A loop histidine, flanked by a proline and aromatic side chains, marks the site on Bombella pseudoazurin where a 78-residue minibinder is modelled to sit.

Target sequence: MEDSMFKFAGGALALFMATALSATAATVDVKMLTHGSDGAYAFEPGVVRIHSGDSVRFIPTDRGHNVQSIPGMIPAGAQSFSVPFSQERTIKFTTPGVYGYKCLPHYSFGMVGLVVVDNANNEAQARKAPMYGKAKDRFEQLFQQVDNASK

Starting binder sequence: DEETEEEREEREEEILQFAKDDFQMAVRIARKKNLSVEQALKMIVKLYNFYIQQFESEESKKELLKLAKEYFEEFLNQ

A model of the two together, with the target as the first chain:
């Protein structure tokens, strides 16, 4: 009779209680300024870093500015975005990557900015967008900030 | 609330002041960078094309054109 050869290994059932940590979506402010910290038209901060599902609130601290995303400087498949002239608007970001934007009338004066959502994997493509005037110099400075944070 | 005519006039006068400040800045940049006449005109025309879309009244549009011409002539007379 072989029934006694069978032994049950009575193991303690380790109940692993995994607690889920949830992060709430954040909103980061960007000011639109006629006289930024260097005396020029500016978005401040010039680079903001957020996670997918976070938002940026564009605040007309000084009136007379807008926001437009720059074609060719946003991740593939991402939606373009805008803020009307002299208005406040909160924009939610979902697709990861770097997003370049401008104040349309003040682009050549250097009024540009970057939003980084989780990563900057499209940065090389974004840097290929045509740039001119003070915006060219300003974007180089902003992309250096992105590169430095990656280190 | 619907915008009154007085509110529209005040808004358009503020926008004219923004345009004037921007034309002045464009001339300053064009002089500092020693830009060609064509390059300076392109800057002023881009500003004009943006601001013309912000106006409802023909009086404001007429004033915008006058400002654009005055600042371009200021550049030419440096």

All structures and outcomes here are computed, not measured: each effect reflects how a structure prediction model rates the interface.

The binder presents two helices. On helix 1, D22 hydrogen bonds to that histidine, target H106, and to target Y41. Binder E14 forms a salt bridge with target R63, F18 lies against target R63, G64 and F85, and M25 and I29 meet target F109. On helix 2, L47, F50 and Y51 share a patch made of target F85, L104 and P105, while K46 hydrogen bonds to target Y132.

Each mutant is built on and compared with the reference, the best design so far, which is initially the starting binder. All edits are in the binder.

## E14N and L47F

The mutant combining E14N and L47F ranks far worse. In the reference, E14 pairs with target R63 and L47 rests on target P105. Asparagine removes the charge, and phenylalanine may crowd the proline. The mutant cannot be placed reliably on the target, so either explanation remains an inference.

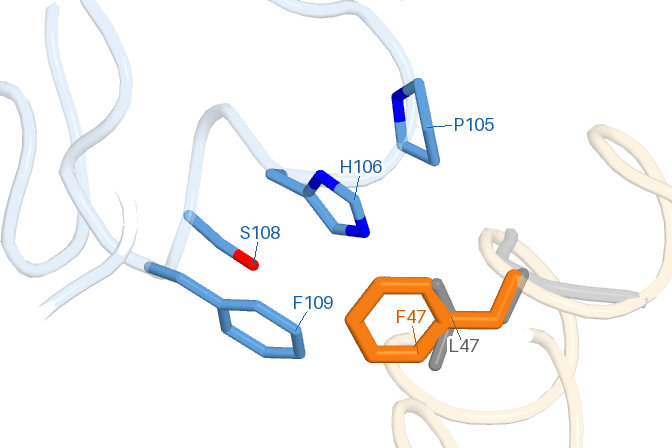
L47F laid onto the reference pose near target P105, H106, S108 and F109, with the old side chain gray, the new one orange and target residues blue. Each close-up shows one of several predicted models, with close polar atoms joined by dashes; some don't hold up in repeat predictions, and the text doesn't count them.

## M25F and M43F

With M25F and M43F, predicted binding is much weaker. Binder M25 normally lies against target F109, while M43 grazes target S108 and F109. Rigid rings may fit this spot less easily than flexible methionines, although no dependable complex emerges to show a clash.

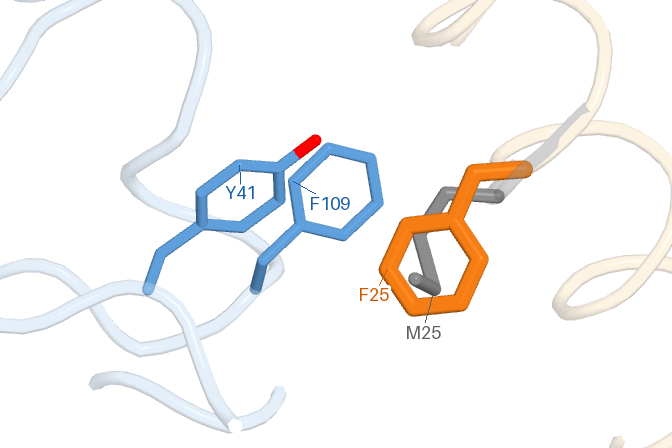
M25F beside target Y41 and F109.

## I15V and M43I

I15V with M43I leaves the ranking about level. On helix 1, valine settles against target F85, which isoleucine only brushes. On helix 2, position 43 loses its faint contact with target S108 and F109. The changes may offset each other, or both may matter little. Neither is kept.

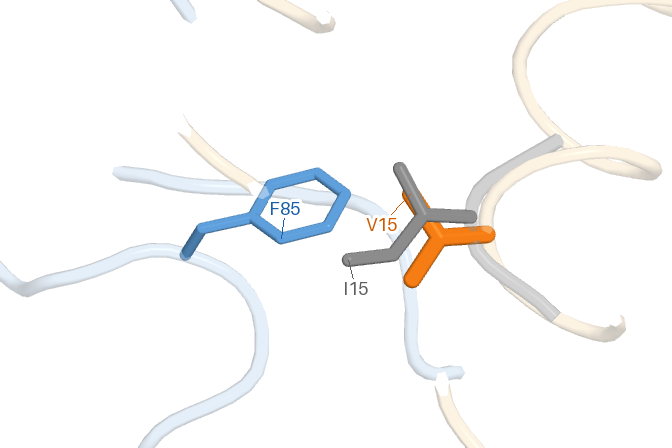
I15V beside target F85.

## D21L

D21L is computed to be highly unfavorable. The aspartate on helix 1 only just reaches target Y41, and leucine makes no lasting contact with the target. The edit thus adds a hydrophobic group without a partner, but so small a change in contacts does not explain so large a loss.

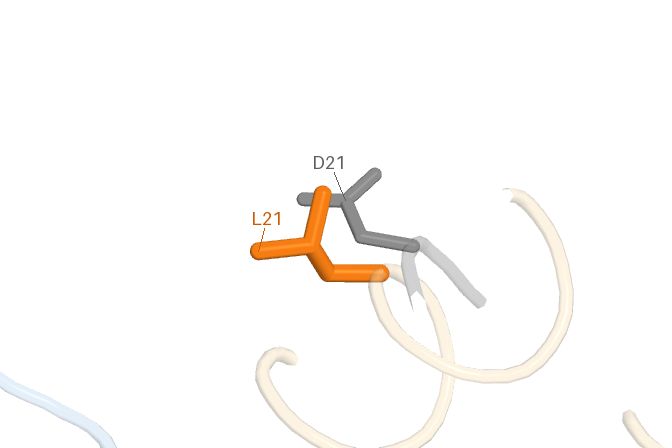
D21L, with no target residue near enough to be drawn.

## K32E

K32E ranks better, and this mutant becomes the reference. The lysine on helix 1 has no consistent target partner, whereas glutamate comes into light contact with target K134. A negative charge in place of a positive one plausibly suits the neighborhood of that lysine, even without close packing.

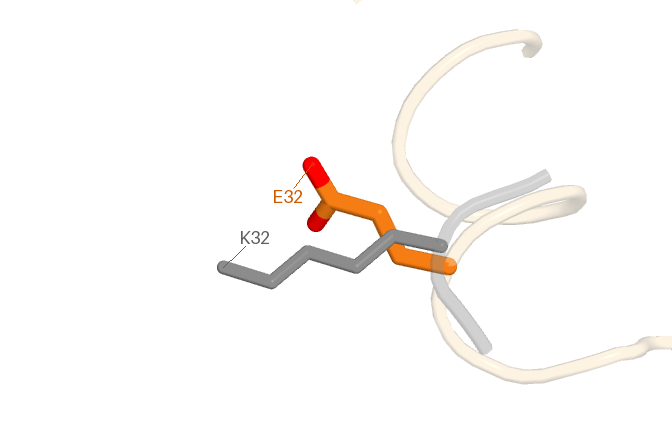
K32E, with no target residue near enough to be drawn.

## M25A and Y51Q

Predicted affinity falls sharply with M25A and Y51Q. In the reference, M25 covers target F109 and Y51 leans on target F85. The mutant has no trustworthy pose, but both edits take away nonpolar surface that faces a target phenylalanine, and either could account for the drop.

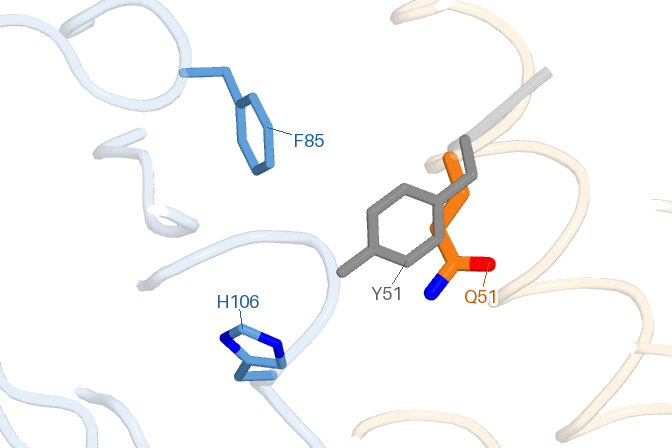
Y51Q laid onto the reference pose, with target F85 and H106.

## D21Y and I29L

The calculation favors D21Y with I29L, and both join K32E in the reference. Where D21 has no stable contact, tyrosine reaches target T34, H35 and Y41. L29 keeps the contacts of isoleucine with target F109 and K134. Elsewhere, binder M25 now also meets target Y41, and E32 forms a salt bridge with target K134.

The contrast with D21L suggests that position 21 benefits from a long aromatic side chain able to reach the target loops, and that hydrophobicity alone is not enough. Because I29L arrives in the same mutant, however, the gain belongs to the pair.

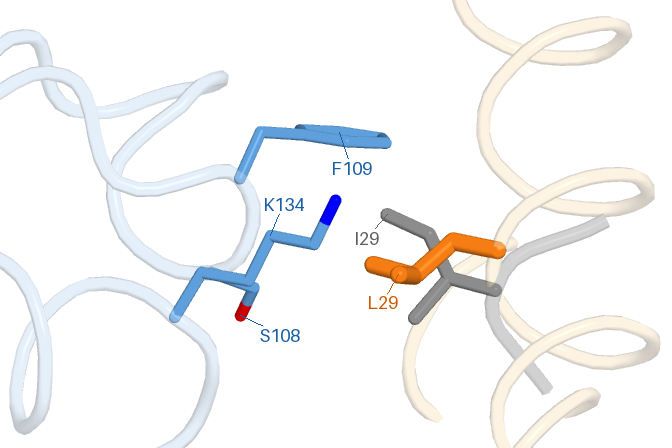
I29L among target S108, F109 and K134.

## L29M and F50W

L29M together with F50W is strongly disfavored by the calculation. Reference L29 touches target F109 and K134, and F50 nestles among target F85, L104 and P105. Tryptophan may be too large for that space, or methionine may replace leucine poorly. With the binder's placement uncertain, the cause stays open.

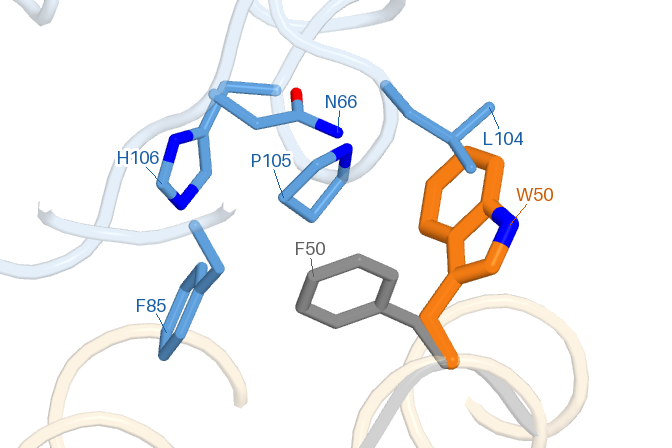
F50W laid onto the reference pose, with target N66, F85, L104, P105 and H106.

## Y51W

On its own, Y51W makes predicted binding much weaker. Tryptophan still lies against target F85, as tyrosine does. Farther off, binder L47 gains contact with target F109, and E32 loses its salt bridge to target K134. The larger ring may shift how the binder sits, so retaining a contact need not mean retaining the fit.

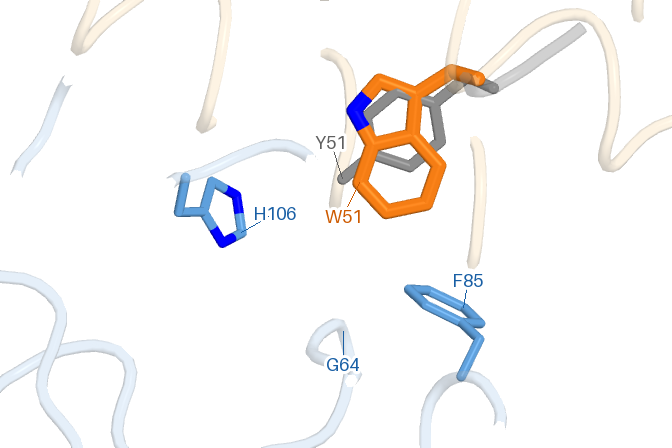
Y51W near target G64, F85 and H106.

## D22S and E32Q

The mutant carrying D22S and E32Q ranks far worse. Binder D22 normally hydrogen bonds to target Y41 and H106, and E32 pairs with target K134. Serine is probably too short to reproduce those hydrogen bonds, and neutral glutamine cannot form a salt bridge. No reliable arrangement is predicted, and the two effects cannot be separated.

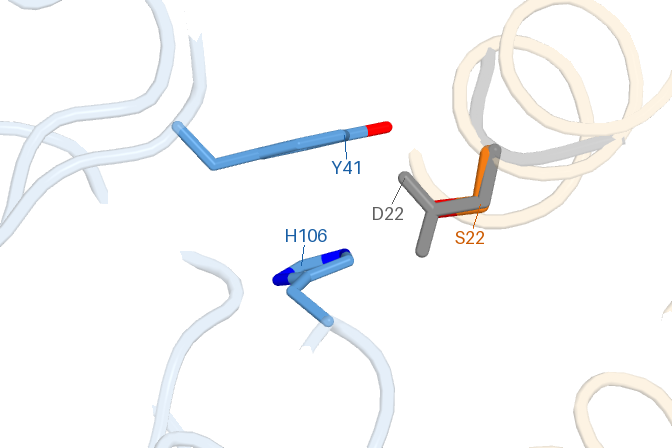
D22S laid onto the reference pose, with target Y41 and H106.

## A26S

A26S brings a steep fall in predicted affinity. The alanine on helix 1 merely skims target F109, yet with serine the model cannot settle on a complex. Contacts alone do not explain this. A hydroxyl may be costly in a snug nonpolar spot, and serine also supports a helix less well than alanine.

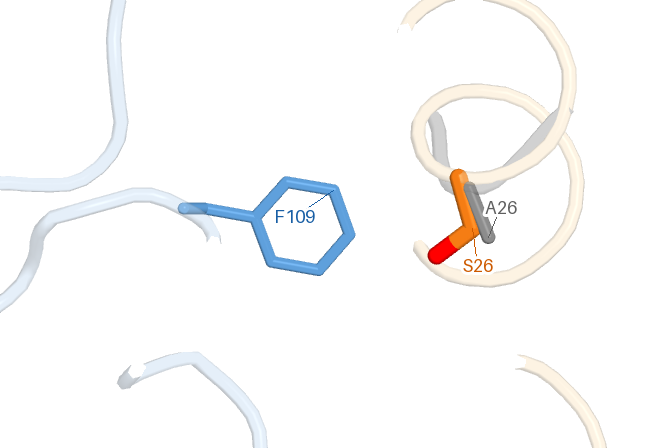
A26S laid onto the reference pose beside target F109.

## M25L and L47K

M25L with L47K is computed to be very unfavorable. In the reference, M25 spans target Y41 and F109, and L47 covers target P105. Branched leucine may lack the reach of methionine, while lysine brings a charge to a nonpolar contact. Both readings are tentative, since the mutant's position is unresolved.

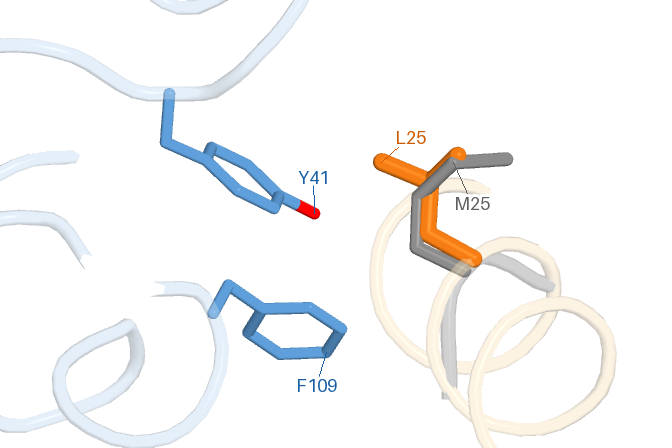
M25L laid onto the reference pose, with target Y41 and F109.

## Y21S and F50Y

Predicted binding is far weaker with Y21S and F50Y. Serine lacks the ring that Y21 lays against target T34, H35 and Y41. At position 50, tyrosine adds a hydroxyl where phenylalanine meets the nonpolar target residues F85, L104 and P105. Either change could be why no convincing pose is found.

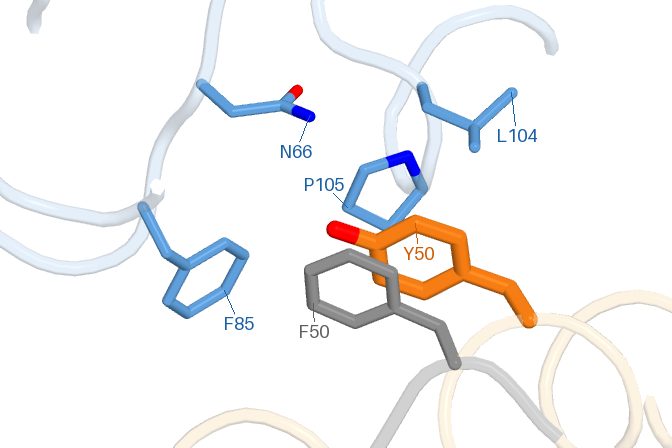
F50Y near target N66, F85, L104 and P105.

## E14D

The calculation strongly disfavors E14D. Aspartate preserves the salt bridge with target R63 but loses the packing that glutamate makes against it. Binder M25 also parts from target Y41, and the salt bridge from E32 to target K134 disappears. As the charge is unchanged, length seems to matter: a side chain shorter by one carbon may pull helix 1 out of position.

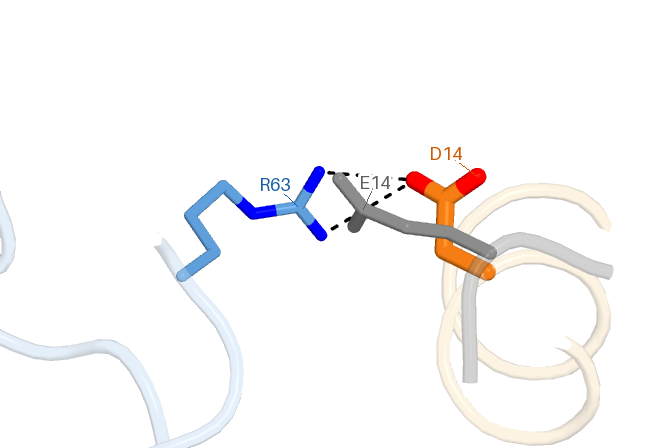
E14D beside target R63.

## F50Y and Y51F

Combining F50Y and Y51F gives a mutant that ranks much worse. The edits effectively move a hydroxyl from the ring resting on target F85 to its neighbor, which meets target F85, L104 and P105. The resulting pose is uncertain. Both mutants containing F50Y fare poorly, consistent with a cost for burying its hydroxyl, but neither tests that edit alone.

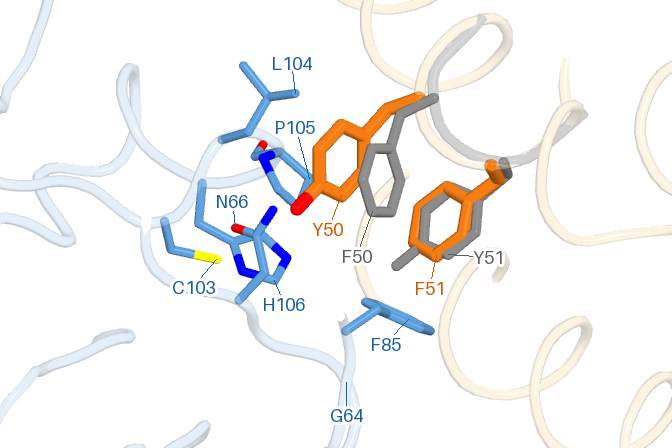
F50Y and Y51F laid onto the reference pose, with target residues including F85, L104, P105 and H106.

## E14I and Q54I

With E14I and Q54I, predicted affinity falls a long way. The binder adopts a different pose, in which position 14 leaves target R63 for target Y107 and Y132. On helix 2, I54 presses against target F85 and L104, where glutamine only grazes F85. These new hydrophobic contacts apparently do not make up for the original arrangement and its salt bridge.

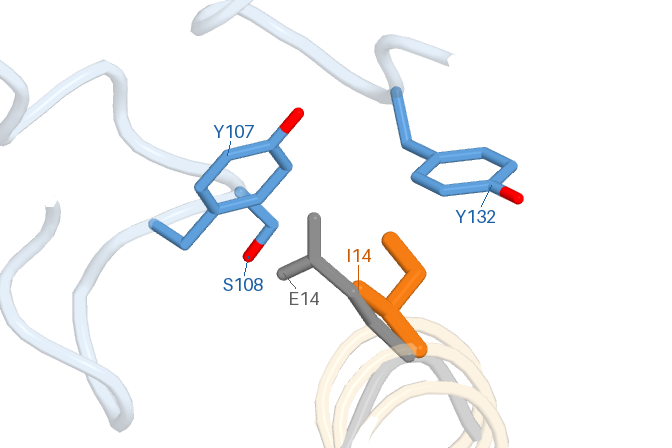
E14I with the old binder laid onto the new pose, near target Y107, S108 and Y132.

## V45A and K46N

V45A with K46N is computed to be favorable, and both edits enter the reference. Position 45 on helix 2 has no persistent target contact before or after. N46 gives up the hydrogen bond from lysine to target Y132, and binder E32 loses its salt bridge to target K134. The contacts do not explain the gain, though they suggest that neither polar link is essential.

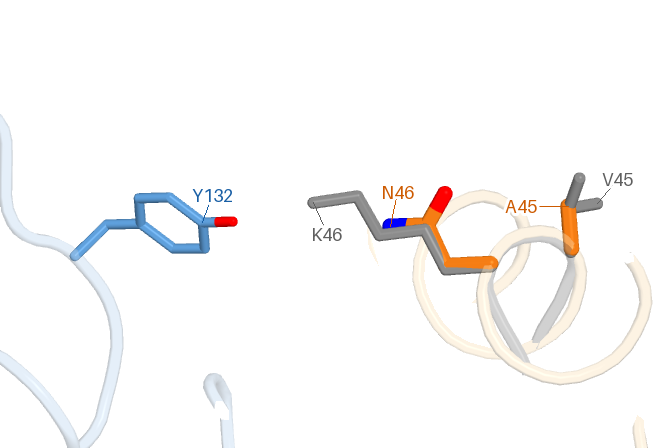
K46N and V45A, with target Y132.

## F18Y and M25K

F18Y with M25K ranks far worse. Y18 retains the contacts with target R63, G64 and F85, and K25 still lies along target Y41 and F109. However, binder Y21 comes away from target T34 and Y41. Added polarity at either packed position may disturb the fit of helix 1.

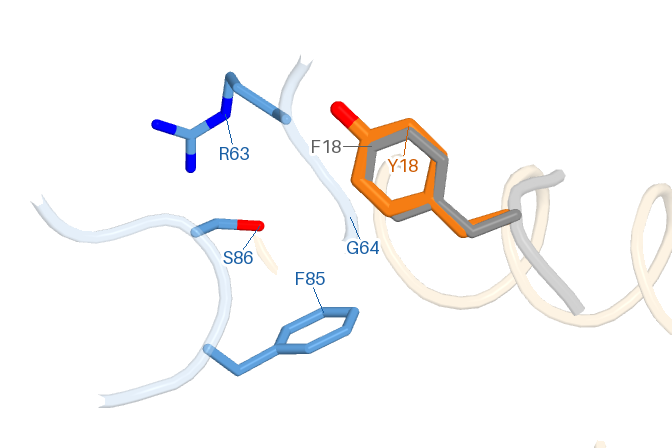
F18Y among target R63, G64, F85 and S86.

## The resulting design

The best design carries D21Y, I29L, K32E, V45A and K46N. It ranks far better than the starting binder, and its interface is predicted with confidence.

Final binder sequence: DEETEEEREEREEEILQFAKYDFQMAVRLAREKNLSVEQALKMIANLYNFYIQQFESEESKKELLKLAKEYFEEFLNQ

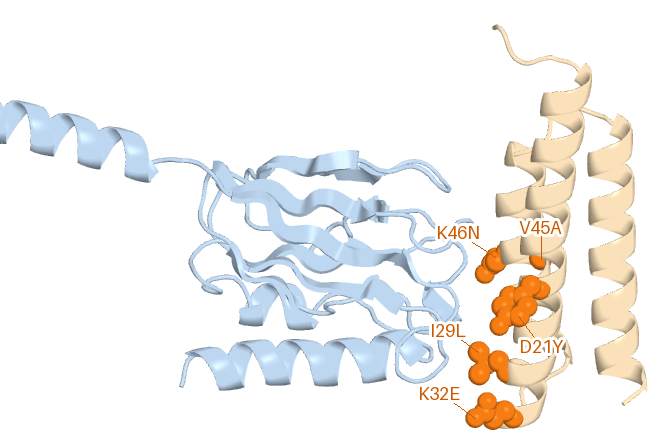
The whole final complex, with the target pale blue, the binder pale orange and the side chains that differ from the start as orange spheres.

## What this target wants

The predictions favor a largely nonpolar face with well-placed acids. Binder E14 supplies both charge and length for target R63, and D22 hydrogen bonds to target Y41 and H106. Glutamate is also preferred to lysine at position 32, near target K134, although that salt bridge is absent from the final model.

Around target F85, L104 and P105, the favored design uses aliphatic I15 and L47 with aromatic F18, F50 and Y51. It surrounds target F109 with nonaromatic, hydrophobic M25, L29 and M43, keeps alanine at position 26, and extends Y21 to target T34, H35 and Y41.

The clearest things to avoid come from single edits: a shorter acid at 14, leucine at 21, serine at 26 and tryptophan at 51. Paired edits suggest, less directly, that the predictions also disfavor replacing D22, M25 or F50, or bringing charges and hydroxyls into the nonpolar contacts.